# Shaping a nanobody for a stress-response A/B barrel protein

The target is a stress-response A/B barrel domain-containing protein from Lewinella sp. 4G2, possibly just one domain of it.

Target sequence: MIHTVYFWLKEELTEAERSNFVAGASALATAPTVLHFYGGGPAPTEERDVTDHSFDYSIHLHFASVPDQKLYQDDPVHLKFVEEQAHKFATVKVFDSLA

The site combines a helical surface, including Gln73, Asp74, Leu79, Ala86 and His87, with loop residue Phe89 and a strand running from Ala90 through Val94.

Starting nanobody: QVQLQESGGGLVQAGGSLRLSCAASGNTLRGKATGWYRQAPGKERELVASILTETNTNYADSVKGRFTISRDNAKNTVYLQMNSLKPEDTAVYYCAANENGQMEGGRLLEEDVDYWGQGTQVTVSS

A model of the two together, with the target as the first chain:
Amino acid sequence: MIHTVYFWLKEELTEAERSNFVAGASALATAPTVLHFYGGGPAPTEERDVTDHSFDYSIHLHFASVPDQKLYQDDPVHLKFVEEQAHKFATVKVFDSLA
Amino acid sequence: QVQLQESGGGLVQAGGSLRLSCAASGNTLRGKATGWYRQAPGKERELVASILTETNTNYADSVKGRFTISRDNAKNTVYLQMNSLKPEDTAVYYCAANENGQMEGGRLLEEDVDYWGQGTQVTVSS
Repeated sequence: MIHTVYFWLKEELTEAERSNFVAGASALATAPTVLHFYGGGPAPTEERDVTDHSFDYSIHLHFASVPDQKLYQDDPVHLKFVEEQAHKFATVKVFDSLA
Repeated sequence: QVQLQESGGGLVQAGGSLRLSCAASGNTLRGKATGWYRQAPGKERELVASILTETNTNYADSVKGRFTISRDNAKNTVYLQMNSLKPEDTAVYYCAANENGQMEGGRLLEEDVDYWGQGTQVTVSS
């Protein structure tokens, strides 16, 4: 199961605040049920009608099961990320898919 | 999974105050996006306020400065403090939540709501 999150951050954030967000998001990889973690900003691919490069950062987390994603959702690592970083969020979109 | 139960609605005179409560059971509201919707007779349901954390809240323009959303994690409860009430605030108020903290422009959008409360009536008389 792949848990994918796209972040649009507030425009007024400094580069230091944006770098701190990336470091905070990277720490999510340490949550107990996370099998694999990938994070990154929009890749410089061709602009097409179906592409959306407007997000600031994305994270992609692999879990063994839906219940394991649920445990992650309530884990102190995840709650710490939300508590420390959520004031920076403008838009957050979540896509959960079977894999 | 999560059940949401509103309380605190009732009849109040214009200029008065009410505090709505939304108690959650089955799981914590921490890390979830929560909010209050309202629906007046003959009108579409509208978002009133959203909260992800104490430092990420959003309000409809019609209630800014009068309403305050908050959350008490120890009680697993979200509140809507409604001050300076007007007759146009008369509606059924619904508690809503998204499991994953999903939001758009600080707002918990209706299509993203995973859990709804049953609603509580607020009536503001002139």

Numbering is sequential along each chain, not an antibody scheme. The binder uses all three of its complementarity-determining loops: CDR1 and CDR2 meet the helical surface, while CDR3 follows the strand. Every structure and effect here comes from comparing computer predictions, not from measurement. Each candidate carries replacements in the binder and is compared with the template, the best design so far.

## Threonine 53 to valine

What does trading a hydroxyl for a methyl do in CDR2?

Result: The candidate is expected to be a much stronger binder and becomes the template. Thr53 only grazes the target's Val82 and Ala86, whereas Val53 rests against Ala86 and His87. The two side chains have similar shapes, so this patch probably prefers a nonpolar partner.

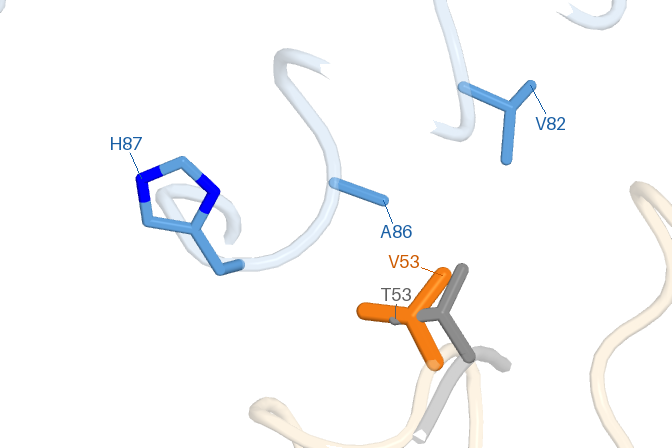
Threonine 53 to valine near Val82, Ala86 and His87, with the old side chain gray, the new one orange and target residues blue. The close-ups each come from a single predicted structure, whose polar contacts are dashed; a bond that most other predictions lack is treated as absent in the text.

## Asparagine 100 to phenylalanine

How does an aromatic ring fare in CDR3?

Result: It is predicted to destabilize the complex, so the template stays. Phe100 lies against the target's Gln73 and Val94 but lacks Asn100's hydrogen bond to Gln73. Nearby, binder Glu99 and Gln102 lose hydrogen bonds to Gln73 and Val94, respectively. The added packing apparently fails to repay these losses.

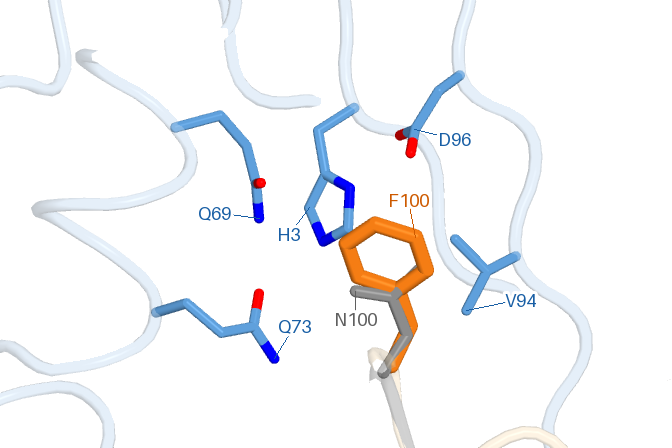
Asparagine 100 to phenylalanine, with target His3, Gln73 and Val94.

## Asparagine 56 to serine

Can a shorter polar residue serve in CDR2?

Result: A much weaker binder is expected, and Asn56 is kept. Its amide hydrogen-bonds to the target backbone at Ala86 and Phe89. Serine, probably too short for that job, only brushes Ala86 and His87.

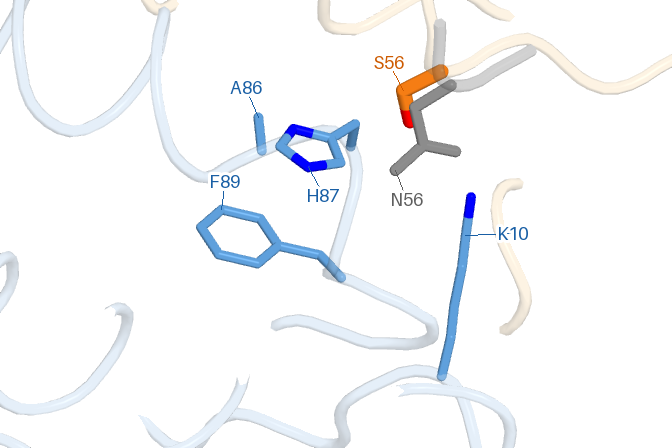
Asparagine 56 to serine, with target Ala86, His87 and Phe89.

## Glycine 106 to proline

What happens when this part of CDR3 is stiffened?

Result: Proline is predicted to destabilize the complex greatly and is dropped. Gly106 makes a backbone-to-backbone hydrogen bond with the target's Ala90, while the candidate has no reliable placement. Proline restricts the backbone and lacks an amide hydrogen, either of which could spoil that pairing.

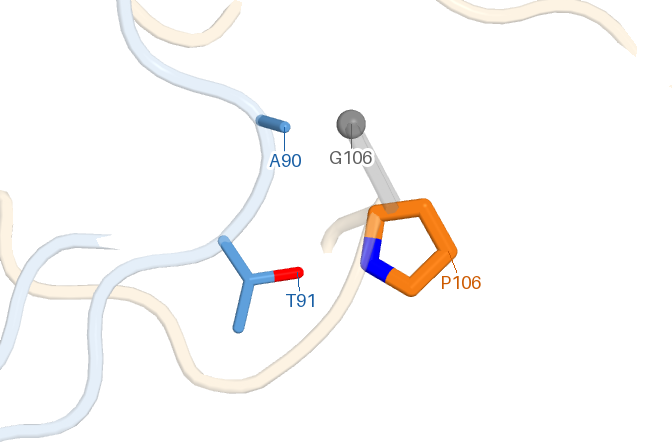
Glycine 106 to proline, overlaid on the template's pose beside target Ala90 and Thr91.

## Valine 53 to threonine, threonine 55 to serine, asparagine 100 to glycine, glutamine 102 to glutamate

How do these CDR2 and CDR3 replacements combine?

Result: The candidate is expected to be a far weaker binder and is set aside. Position 53 loses its packing against the target's His87, though Ser55 settles there, and Gly100 gives up the hydrogen bond to Gln73. Glu102 still bonds to Val94's backbone. Undoing Val53 plausibly contributes, but no replacement is isolated.

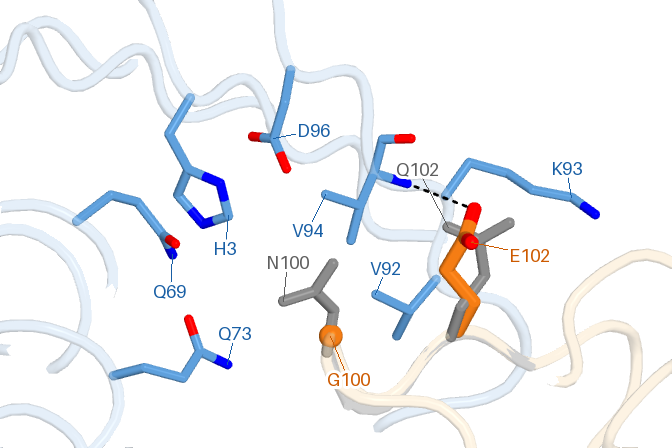
Glutamine 102 to glutamate and asparagine 100 to glycine, with target Gln73, Lys93 and Val94.

## Leucine 52 to isoleucine, asparagine 100 to phenylalanine, glutamine 102 to glutamate, glutamate 104 to aspartate

What does this set do across the same loops?

Result: Together they are predicted to stabilize the complex, and all enter the template. Phe100 now reaches the target's His3 as well as Gln73 and Val94, while Glu102 preserves the hydrogen bond to Val94's backbone. Binder Met103 gains packing against Phe89 and Ala90. These gains may outweigh Ile52's lost contact with Phe89 and Asp104's lost salt bridge to Lys93. Credit belongs to the group, since Phe100 alone is unfavorable.

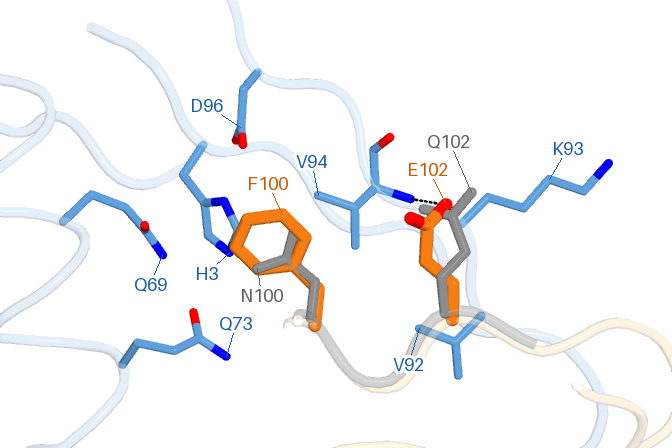
Asparagine 100 to phenylalanine and glutamine 102 to glutamate, with target His3, Gln73, Lys93 and Val94.

## Glutamate 99 to methionine

What follows from removing this CDR3 charge?

Result: The complex is predicted to be greatly destabilized, so Glu99 remains. Methionine keeps the backbone hydrogen bond to the target's Gln73 and removes a like charge near Asp74, which gains a salt bridge to binder Lys32. However, binder Arg30 leaves Leu79 and Phe100 leaves His3. The local contacts do not explain the outcome; the cost may lie in those neighboring losses.

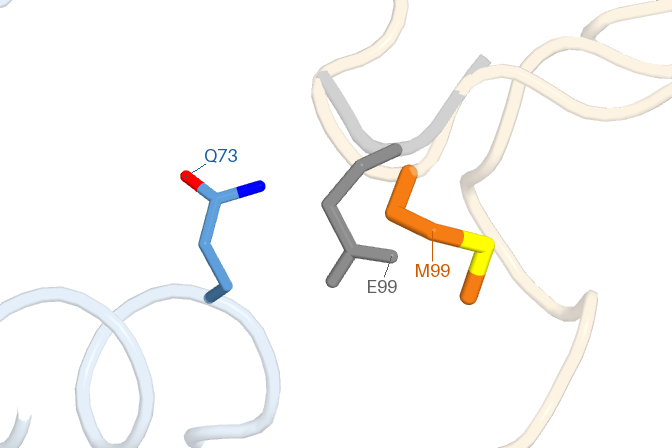
Glutamate 99 to methionine, with target Gln73.

## Glycine 31 to valine, asparagine 56 to phenylalanine, glutamate 99 to threonine, glycine 101 to methionine

How do changes in all three loops play out?

Result: This is expected to be a much weaker binder, and the template stands. No dependable pose emerges. Phe56 cannot make asparagine's hydrogen bonds to the target's Ala86 and Phe89, and replacing the glycines may strain the loops, but the causes cannot be separated.

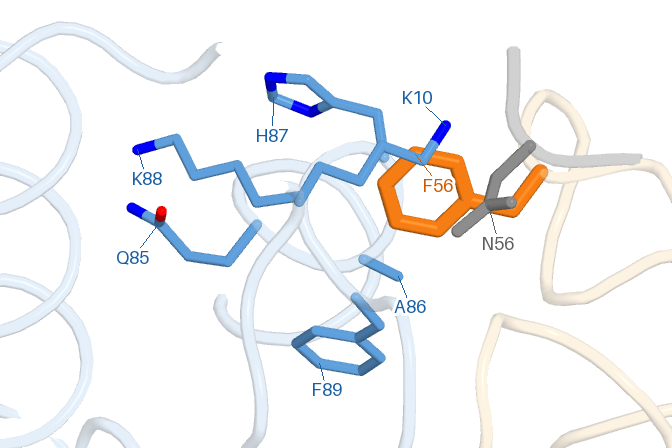
Asparagine 56 to phenylalanine, overlaid on the template's pose near target Ala86, His87 and Phe89.

## Glycine 31 to proline

Does rigidity suit CDR1?

Result: Strong destabilization of the complex is predicted, and glycine stays. Gly31 lightly touches the target's Leu79 and Val82; with proline, the binder's position is uncertain. The loop may need glycine's flexibility or small size.

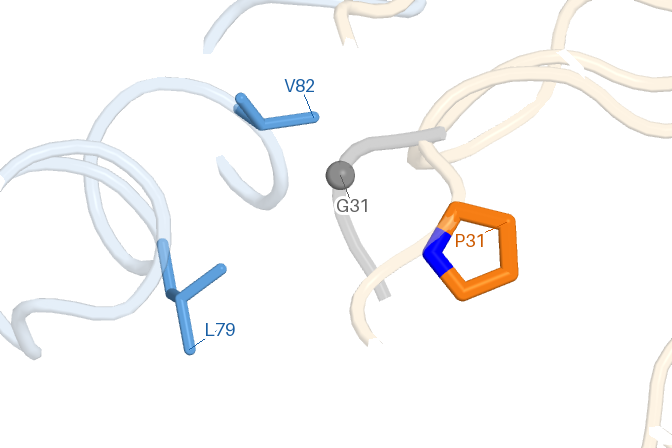
Glycine 31 to proline, overlaid on the template's pose beside target Leu79 and Val82.

## Isoleucine 52 to arginine

How is a positive charge received in CDR2?

Result: Arginine is expected to make a far weaker binder and is not retained. Ile52 sits against the target's Ala86, whereas the candidate finds no convincing pose. A long, charged side chain probably fits poorly where leucine and isoleucine make nonpolar contact.

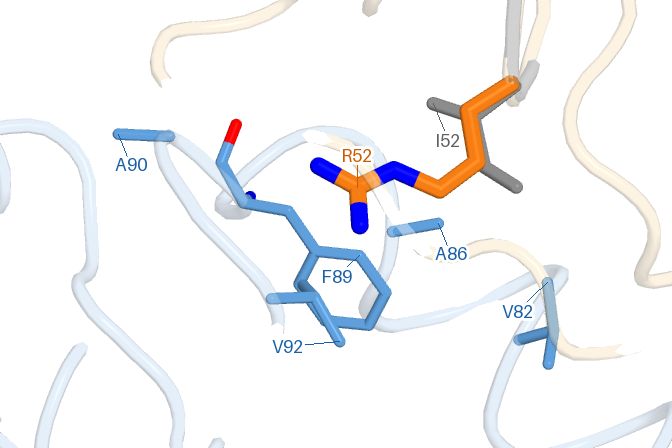
Isoleucine 52 to arginine, overlaid on the template's pose near target Val82, Ala86 and Phe89.

## Asparagine 27 to isoleucine, lysine 32 to threonine, asparagine 56 to histidine, methionine 103 to arginine

What is the joint effect of these loop replacements?

Result: They are predicted to destabilize the complex severely, leaving the template unchanged. The candidate cannot be placed reliably. Ile27 lacks the amide that bonds to the target's Asp74, His56 alters another hydrogen-bonding group, and Arg103 brings charge where methionine covers Phe89 through Val92. Any could contribute.

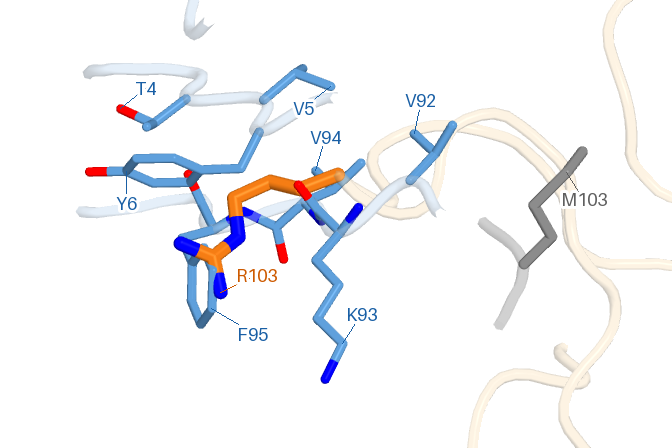
Methionine 103 to arginine, overlaid on the template's pose near target Tyr6, Val92 and Val94.

## Arginine 30 to isoleucine, glycine 31 to phenylalanine, glutamate 99 to aspartate, methionine 103 to threonine

How does reworking CDR1 and CDR3 together turn out?

Result: A much weaker binder is expected, so none is adopted. The pose is unresolved. Shorter side chains might miss Arg30's contact with the target's Leu79 and Met103's spread along the strand, while Phe31 adds bulk. Their separate effects are unknown.

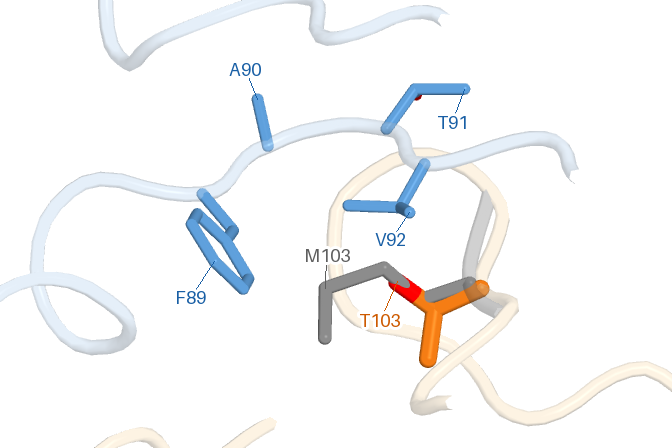
Methionine 103 to threonine, overlaid on the template's pose beside target Phe89 through Val92.

## Glycine 31 to phenylalanine

What does this CDR1 replacement do alone?

Result: It is predicted to destabilize the complex sharply and is discarded. Glycine's light contact with the target's Leu79 and Val82 gives way to an uncertain pose. As with proline, crowding or lost backbone freedom may be responsible.

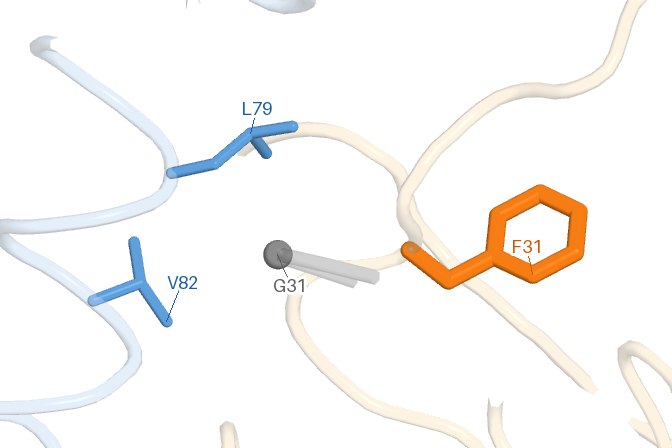
Glycine 31 to phenylalanine, overlaid on the template's pose beside target Leu79 and Val82.

## Glycine 105 to alanine

Does a methyl group matter here in CDR3?

Result: The candidate is expected to be about as strong a binder as the template, which keeps glycine. Both residues hydrogen-bond through their backbone to the target's Ala90 and Thr91, and the methyl apparently fits without interfering.

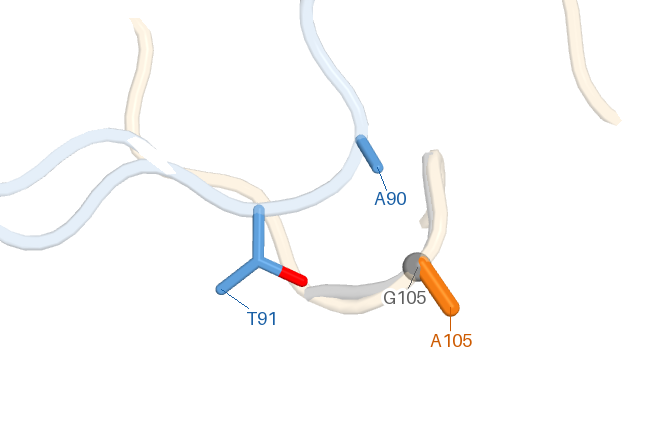
Glycine 105 to alanine, with target Ala90 and Thr91.

## Arginine 30 to leucine, phenylalanine 100 to tyrosine, aspartate 104 to lysine, glycine 106 to glutamate

What comes of rearranging charges and adding a hydroxyl?

Result: The prediction is a greatly destabilized complex, and the template holds. No trustworthy pose is found. Glu106 could disturb backbone pairing with the target's Ala90, and Lys104 could repel Lys93, but the contacts cannot identify a cause.

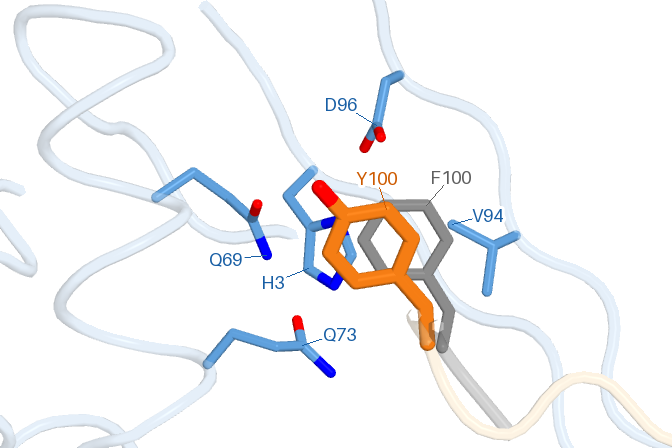
Phenylalanine 100 to tyrosine, overlaid on the template's pose near target His3, Gln73 and Val94.

## Alanine 33 to leucine

What does a larger nonpolar residue do at the end of CDR1?

Result: This candidate is expected to be a stronger binder and becomes the template. Neither residue touches the target consistently, so contacts do not explain the gain. Leucine may support the binder's loops from within.

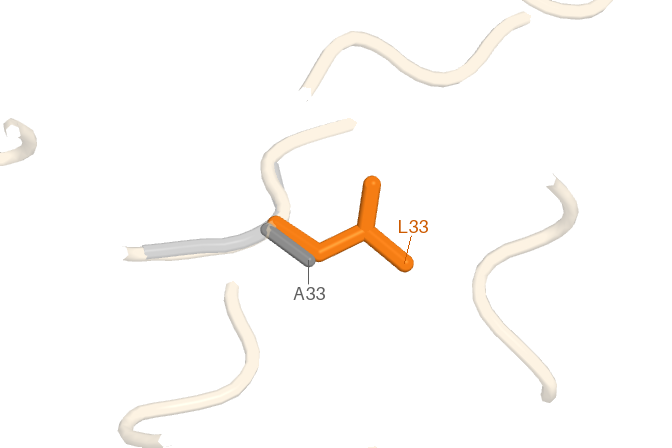
Alanine 33 to leucine, with no target residue close enough to draw.

## Glutamate 102 to aspartate

How much does length matter for this CDR3 acid?

Result: Shortening it is predicted to destabilize the complex greatly, so Glu102 stays. Glutamate packs against the target's Val94 and bonds to its backbone, while aspartate merely skims Lys93. The pose shifts, and binder Phe100 loses His3 and Val94. The charge is unchanged, so reach is the likely issue.

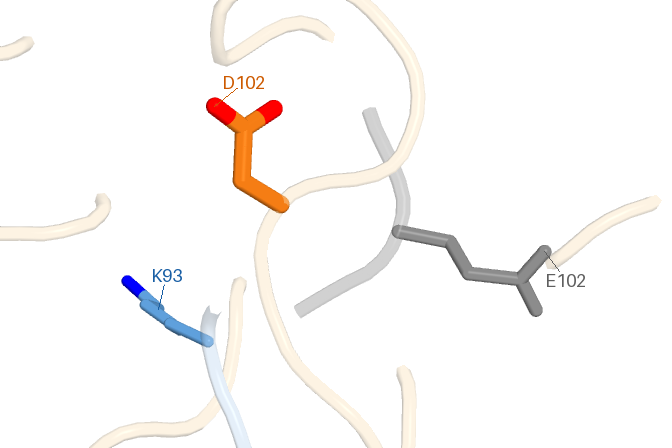
Glutamate 102 to aspartate near target Lys93, with the old binder overlaid on the new pose.

## The resulting design

The best design carries Leu33, Ile52, Val53, Phe100, Glu102 and Asp104. Its interface is confidently modelled, and it is expected to be a much stronger binder than the starting nanobody.

Final sequence: QVQLQESGGGLVQAGGSLRLSCAASGNTLRGKLTGWYRQAPGKERELVASIIVETNTNYADSVKGRFTISRDNAKNTVYLQMNSLKPEDTAVYYCAANEFGEMDGGRLLEEDVDYWGQGTQVTVSS

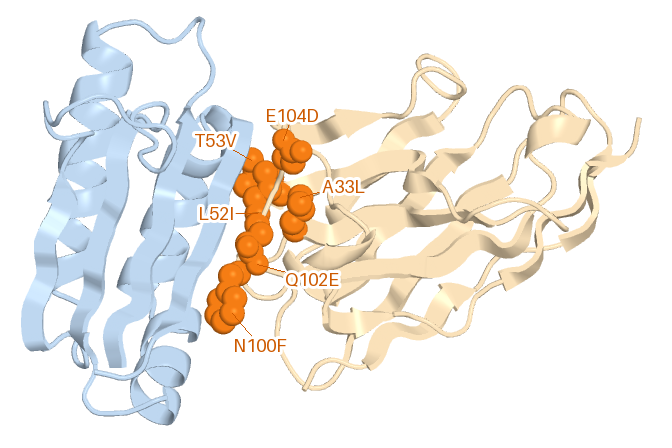
The final complex, with the target pale blue, the binder pale orange and side chains that differ from the start as orange spheres.

## What this target wants

On the helical surface, the predictions favor nonpolar binder residues at 52 and 53 against the target's Ala86 and His87, with Asn56 reaching the backbone of Ala86 and Phe89. In CDR1, Asn27 meets the target's Asp74 and Arg30 meets Leu79, though neither is tested alone.

Along the strand, they favor backbone pairing through binder residues 103, 105 and 106, with Met103 covering the target's Phe89 through Val92. Position 105 accepts glycine or alanine, and 102 needs the length of glutamine or glutamate to reach Val94. Phe100 is favored only alongside its companion replacements, while Leu33 appears to help indirectly.

The predictions argue against replacing the binder's Gly31 or Gly106, shortening 56 or 102, putting arginine at 52, or exchanging Glu99 for methionine.